# What a Bacterial Acyltransferase Asks of a Small Protein Binder

The most distinctive residue of this site is a lysine in a loop, sitting where one helix of a small binder and its tail can both reach it. The target is 1-acyl-sn-glycerol-3-phosphate acyltransferase from Brevibacillus fulvus, an enzyme that adds an acyl chain during phospholipid synthesis. Structures and outcomes alike are computed here; nothing has been measured.

Target sequence: MEHIPKEGPVILCSNHISVLDPPLIGSCFRRKIHYMAKEELFRIPVLSFLIKKFGAFPVKRGVGDRTALRSALQLLEQGKLFGIFPEGTRSKDGRLGKGYTGVGLIVHKSDAPVIPVAIIGSYRLFQPLTVVFGKPIDFYQQRAMSASADTYKLTTEKIMAEIQTLLDRHRL

Starting binder, 69 residues: MSDYIVIKSDLAVIIAAILAAMNGGSPEIRRLAERNIQEYARRNGASEAEVAQLRENFRNLVDNLLEDN

Backbone model:
């Protein structure tokens, strides 16, 4: 984990294949990772307890919610690890979908390093299950651009391309 | 290429960590679960490096599940 900061804020951007993705990625770090989760999940007693333990906090609409984006930026200002699934949902066919522009906003508004993550394999006992961490993504050009929906879209697309590169190099 | 960090894991680590945390994180239960993961990994052909990685993943996850948000 030598190129991943041991202190300070980090944004982890990952493909999403299972409800178990947060604890899987979290097991790779001594520091707790925080995630957004839909607020209705917090109304189910057993589920609410588990996702809170995984570092989830409630949001209304995920990365499209302005309150959720503000909370994410506040966590990053506090020096926390923040995990995002840019697709906003789990992939149904294992293929990487499009990412939400709200991810690009968080990245543009924060100085935190952004690490692409790929989850490869299956959640079956003693079957291959691998987490791949890439190098921090260089957003120098995107962060110099104006704060606009187009900039956030380009930033999100760059993140998705980096995740796809990890998936392609490490084969499903 | 050499800049990628690859961590091999297993569903068993996640299940065992959740169960240990739900039992209040008892040191006895944590030690037993940790030993069982390592033994089962070795029976399924894991190298000692892979066993050590699974042990670390288990410890991290239990600690994170027991930590206040």
């Amino acid at each position: 984990m030598e190129h991943i900061p041991k202190e300070g804020p980090v944004i982890l951007c990952s493909n999403h294949i299972s409800v178990l993705d947060p604890p899987l990625i979290g097991s790779c770090f001594r520091r707790k990772i925080h995630y957004m989760a839909k607020e209705e999940l917090f109304r189910i007693p057993v589920l609410s307890f588990l996702i809170k333990k995984f570092g989830a906090f409630p949001v209304k609409r995920g990365v499209g919610d302005r309150t959720a984006l503000r909370s994410a930026l506040q966590l990053l200002e506090q020096g926390k690890l923040f995990g995002i699934f840019p697709e906003g949902t789990r992939s149904k066919d294992g293929r990487l979908g499009k990412g939400y522009t709200g991810v690009g906003l968080i990245v543009h508004k924060s100085d935190a390093p952004v690490i692409p993550v790929a989850i490869i394999g299956s959640y079956r006992l003693f079957q291959p299950l691998t987490v791949v961490f890439g190098k921090p993504i260089d957003f120098y050009q995107q962060r110099a651009m104006s704060a606009s929906a187009d900039t956030y879209k380009l930033t999100t697309e760059k993140i998705m391309a980096e995740i796809q590169t990890l998936l392609d190099r490490h084969r499903l | 290429m050499s800049d990628y960090i690859v961590i091999k894991s297993d569903l068993a680590v996640i299940i065992a960590a959740i169960l240990a945390a739900m039992n209040g994180g008892s040191p006895e239960i944590r030690r037993l679960a940790e030993r069982n993961i390592q033994e089962y990994a070795r029976r399924n052909g894991a190298s000692e490096a892979e066993v050590a990685q699974l042990r670390e993943n288990f410890r991290n996850l239990v600690d994170n599940l027991l930590e206040d948000n």

The lysine is K32 of the target. In the starting model, the binder's N64, E67 and N69 all bond to it. Nearby, the binder's first strand pairs with the target strand running through L129, V131 and F133. Its first helix lies over P23, L24 and Y123, and its third helix follows the loop from G26 to R30. The starting binder is the first working design, and each mutant is compared with the working design of its moment.

## 1. E56D and E67L

As for E56D with E67L, the binder is predicted to end up binding far worse, so the working design stays as it is. E67, in the tail, packs against the target's K32 and bonds to it through its own backbone. L67 keeps only marginal contact, and the nearby bonds from N64 and N69 to K32 disappear too, as does N69's bond to the backbone of K52. Residue 56 only grazes S27 before and after. Probably an uncharged leucine is a poor partner for a lysine, though the two changes are not separated.

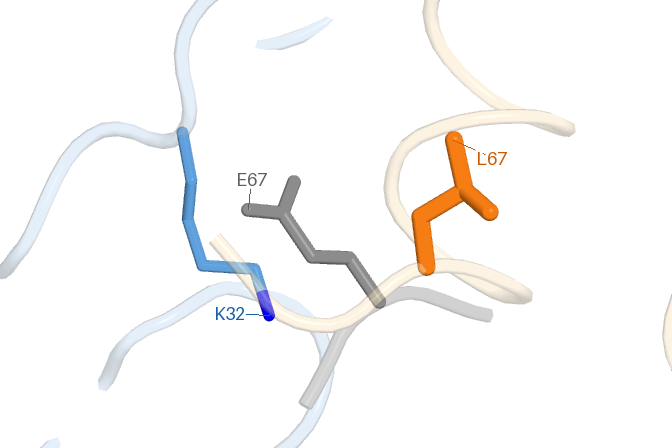
E67L beside the target's K32, with the old side chain in gray, the new one in orange and the target in blue. Each close-up shows one of several predicted models, with close polar atoms joined by dashes; the text goes by what most predictions agree on, which may be fewer bonds.

## 2. D10I and I14F

Assessed with D10I and I14F together, the binder is predicted to underperform the working design, which is kept. Both residues are on helix 1. D10 bonds through its side chain to the backbone of the target's F126, while I10 turns to L24 and Y123. F14 keeps I14's contacts with P23, L24 and Y123 and adds L20. The whole pose shifts: D3 gains bonds to the backbone of M1 and E2, but I5 loses its backbone pairing with F133. The contacts show gains and losses, and do not say which change costs more.

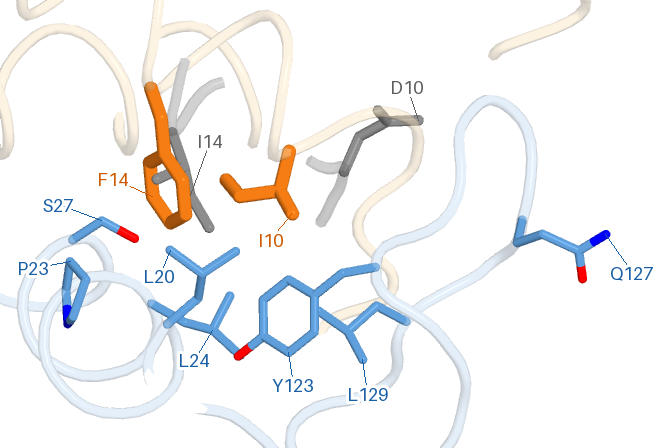
I14F and D10I among the target's L20, P23, L24, S27, Y123, Q127 and L129.

## 3. I7W and E56L

My guess is that I7W with E56L weakens binding greatly, as the model predicts; neither change is kept. I7 sits mid-strand, packed on the target's M1, C28 and F133 and paired through its backbone with V131. W7 has no lasting contact with the target, and N64 also loses its side-chain bond to the backbone of F29. L56 merely grazes S27, as E56 does. Tryptophan is probably too big for the space isoleucine fills, but E56L may contribute.

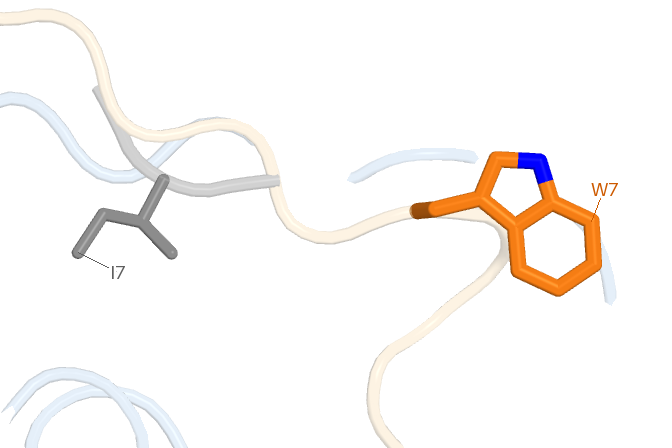
I7W, with the old binder laid onto the new pose and no target residue close enough to be drawn.

## 4. N60Y

As for N60Y, the binder is predicted to end up binding far worse, and the working design is unchanged. N60, on helix 3, bonds through its side chain to the backbone of the target's S27 and packs on S27, F29 and R30. The mutant yields no reliable pose, so Y60's own contacts cannot be read. A likely reason is that tyrosine is much bulkier and lacks asparagine's amide.

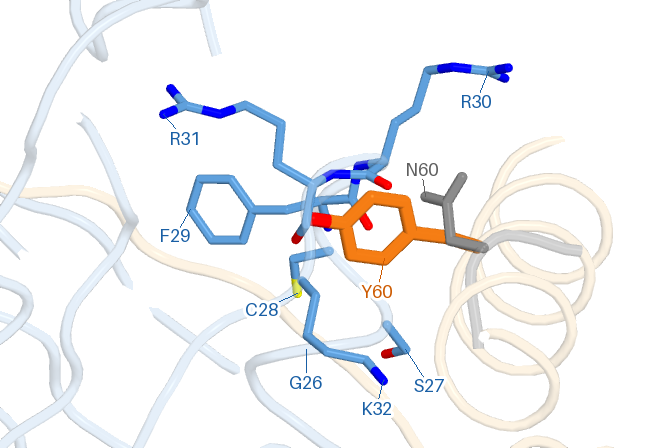
N60Y near the target's G26, S27, C28, F29, R30, R31 and K32, with the mutant laid onto the earlier design's pose.

## 5. N69E

Assessed with N69E, the binder is predicted to fall far short of the working design, which carries on. N69, the last residue, uses its side chain to bond to the target's K32 and to the backbone of K52. A negative charge between two lysines might look welcome, yet the model finds no dependable placement for the mutant. Losing the amide may matter more than gaining the charge, but the contacts do not explain so large a drop.

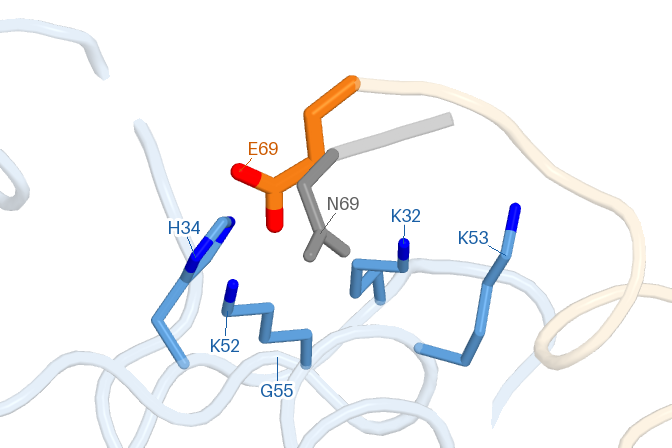
N69E near the target's K32, H34, K52, K53 and G55.

## 6. L61D and D68N

My guess is that L61D with D68N weakens binding severely, in line with the prediction, and the working design stands. L61, on helix 3, packs on the target's P23 and S27; D68, in the tail, scarcely meets K32. No trustworthy pose comes back for the mutant. A charged aspartate is probably a poor substitute for leucine against a proline, although the pair leaves the share of D68N unknown.

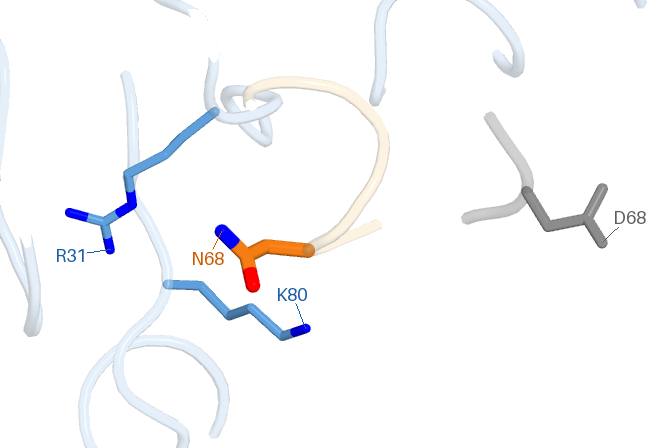
D68N near the target's R31 and K80, with the mutant laid onto the earlier design's pose.

## 7. D3A and I5A

As for D3A with I5A, the binder is predicted to end up binding far worse, and both changes are dropped. On strand 1, D3 forms a salt bridge with the target's K135, while I5 packs on M1, H3 and F133 and pairs with F133 through its backbone. The mutant's pose is too uncertain to show what replaces these contacts. Alanine has neither the charge of D3 nor the bulk of I5, which plausibly accounts for the loss, but the two positions cannot be told apart here.

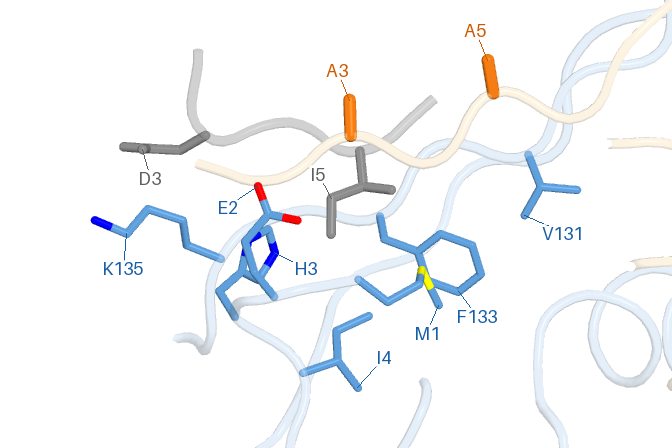
I5A and D3A near the target's M1, E2, H3, I4, V131, F133 and K135, with the mutant laid onto the earlier design's pose.

## 8. N60E

Assessed with N60E, the binder is predicted to perform far below the working design, which is retained. This is the helix 3 position that bonds to the backbone of the target's S27 and packs on F29 and R30. Glutamate could in principle attract R30, but the mutant has no pose to rely on. Like tyrosine at this position, glutamate lacks the amide, and that shared lack is the simplest inference.

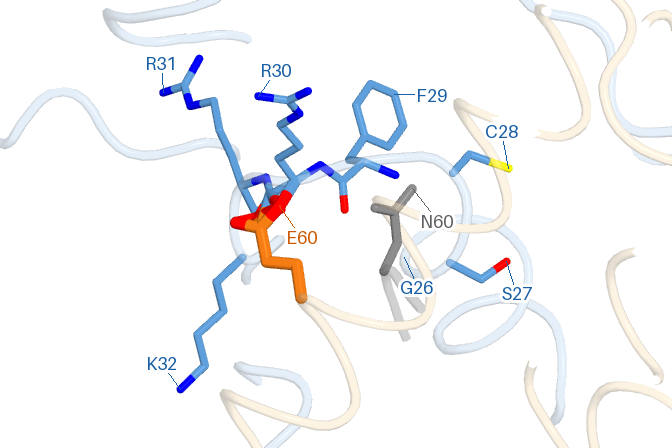
N60E near the target's G26, S27, C28, F29, R30, R31 and K32.

## 9. S9M and L65D

My guess is that S9M with L65D weakens binding greatly, as predicted, so neither enters the working design. S9, in the loop after strand 1, pairs through its backbone with the target's L129. L65, on helix 3, packs on K53 and F54. The model cannot settle the mutant on the target. Aspartate is likely to sit badly against the ring of F54, even with K53 close by; what S9M adds remains open.

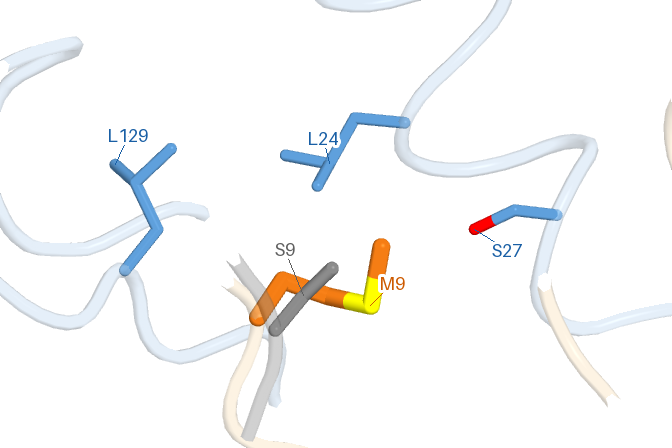
S9M near the target's L24, S27 and L129.

## 10. I7T and N69Q

As for I7T with N69Q, the binder is predicted to end up binding far worse, and the working design is untouched. I7 packs on the target's M1, C28 and F133, and N69 bonds to K32 and the backbone of K52. With no secure pose, the new contacts are unknown. Threonine is smaller and more polar than isoleucine, which probably suits this greasy patch less well. Glutamine keeps the amide on a longer side chain, and its own effect is not isolated.

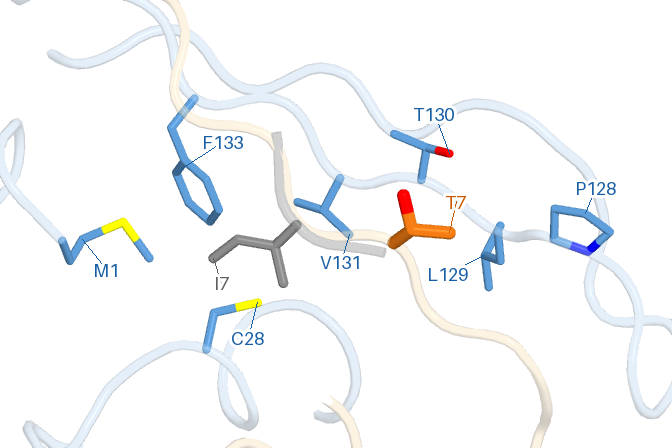
I7T near the target's M1, C28, P128, L129, T130, V131 and F133.

## 11. S9A and L61D

Assessed with S9A and L61D, the binder is predicted to underperform the working design by a wide margin, and the latter is kept. S9 offers the target's L129 a backbone pairing, and L61 packs on P23 and S27. The mutant's pose is again unreliable. L61D has now failed with two different partners, which fits the idea that a charge is unwelcome there, though neither pair proves it.

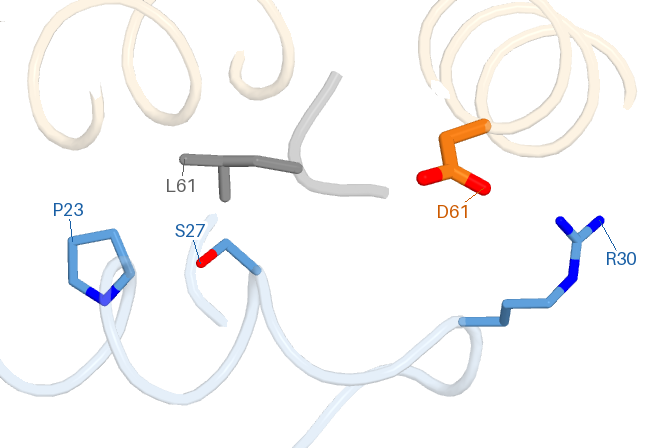
L61D near the target's P23, S27 and R30, with the mutant laid onto the earlier design's pose.

## 12. D3F and Y4R

My guess is that D3F with Y4R weakens binding strongly, as the model predicts; both are set aside. D3 pairs its charge with the target's K135. Y4 packs on V132, L166, R169 and H170, and also hydrogen-bonds to R169. The mutant gives no convincing pose. F3 removes a negative charge facing a lysine and R4 brings a positive one toward an arginine, so lost attraction and new repulsion are the likely trouble.

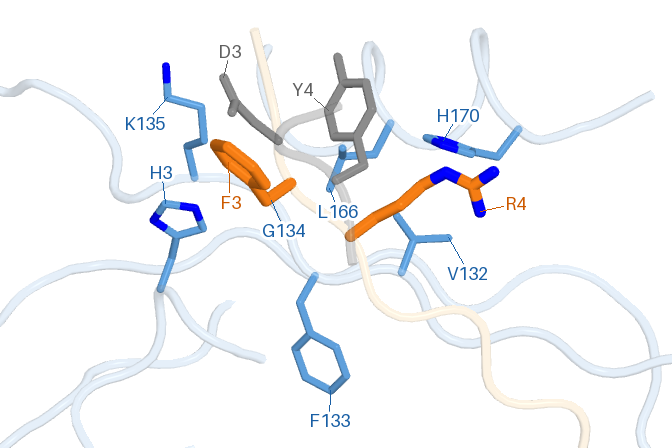
Y4R and D3F near the target's H3, V132, F133, G134, K135, L166 and H170.

## 13. D10I

As for D10I alone, the binder is predicted to end up binding better, and I10 is carried forward into the working design. The side-chain bond from D10 to the backbone of the target's F126 is gone, and I10 packs on L24 and Y123 instead. The pose shifts, with D3 now bonding to the backbone of M1 and pairing with F133 in place of I5. Greasy contact probably repays the lost bond. Since D10I with I14F is predicted worse than the starting binder, I14F appears to be the costly half of that pair.

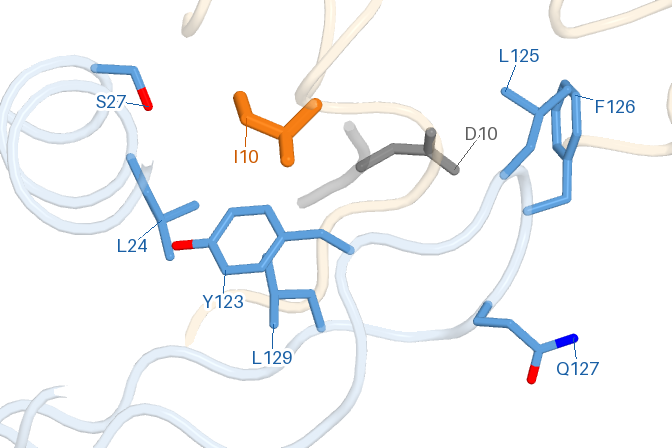
D10I near the target's L24, S27, Y123, L125, F126, Q127 and L129.

## 14. K8R and A12Y

Assessed with K8R and A12Y, the binder is predicted to outperform the working design, and both changes are carried forward. K8, in the loop before helix 1, only brushes the target's F126, Q127 and P128, whereas R8 packs on F126 and P128. Arginine's flat, wide head group probably suits an aromatic ring better than lysine's. Residue 12 has no lasting contact with the target before or after, so the contacts do not show whether Y12 helps.

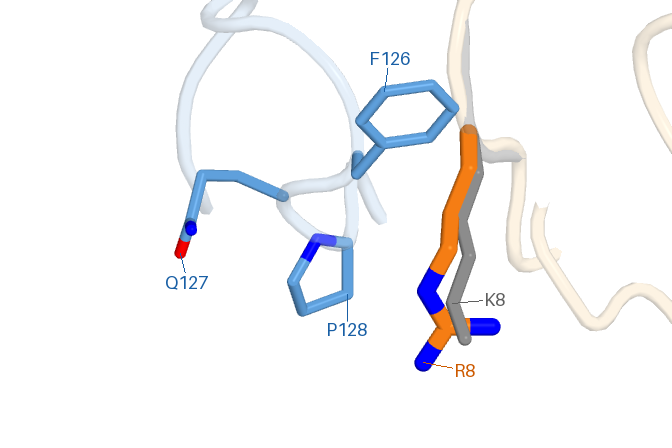
K8R near the target's F126, Q127 and P128.

## 15. I5D and S9T

My guess is that I5D with S9T weakens binding drastically, as predicted, and the working design keeps I5 and S9. In the shifted pose, I5 packs on the target's C28 and pairs through its backbone with V131, while S9 lies only loosely by L125 and F126. The mutant has no dependable pose. A charged aspartate is a likely misfit where isoleucine meets C28, but S9T is not tested alone.

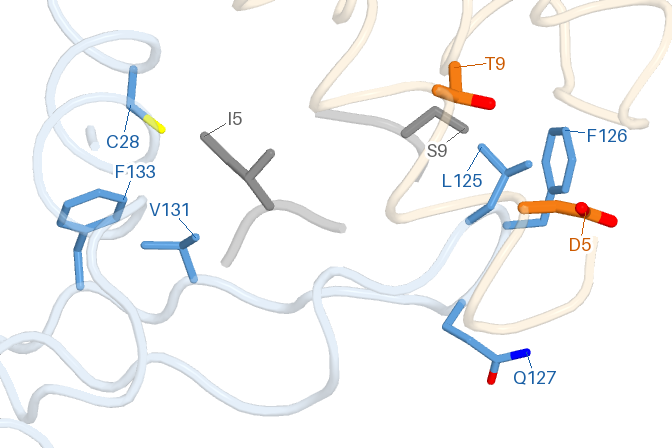
I5D and S9T near the target's C28, L125, F126, Q127, V131 and F133, with the mutant laid onto the earlier design's pose.

## The final design

The best design carries K8R, D10I and A12Y, and is predicted to bind far better than the starting binder.

Final binder: MSDYIVIRSILYVIIAAILAAMNGGSPEIRRLAERNIQEYARRNGASEAEVAQLRENFRNLVDNLLEDN

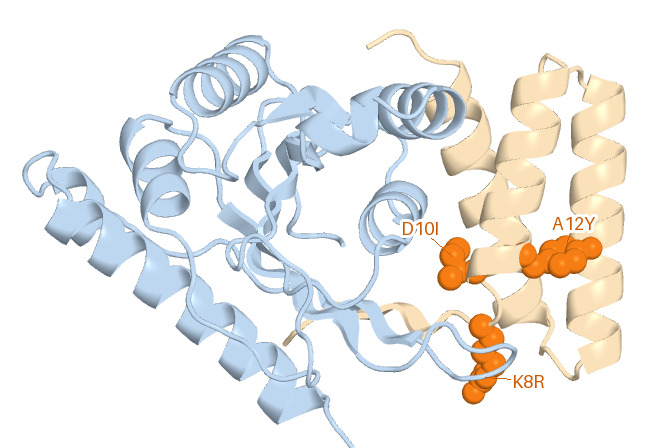
The whole final complex, with the target in pale blue, the binder in pale orange and the side chains that differ from the start as orange spheres.

## What this target wants from a binder

The predictions favor a first strand that pairs with the target's L129, V131 and F133. Positions 5 and 7 should stay greasy and of middling size: alanine and aspartate at 5, and tryptophan and threonine at 7, all come out far worse, though always alongside another change. Position 3 favors aspartate, which in the final model bonds to the backbone of M1 and E2. S9 is best left alone, with the same caution about paired changes.

On helix 1, the clearest lesson is isoleucine at 10, packed on L24 and Y123. Position 14 favors isoleucine over phenylalanine, at least beside I10. Just before the helix, arginine at 8 looks well suited to F126 and P128, although its gain is shared with Y12.

On helix 3, N60 should remain asparagine, since tyrosine and glutamate each fail alone. Leucines at 61 and 65 suit the surface around P23 and F54, and aspartate looks unwise at either. N64 bonds to the backbone of G26, F29 and K32, but is never varied.

At the tail, K32 favors E67 and N69. Glutamate at 69 fails alone, so adding negative charge near a lysine is no safe rule: the predictions favor a side chain that keeps the existing bonds.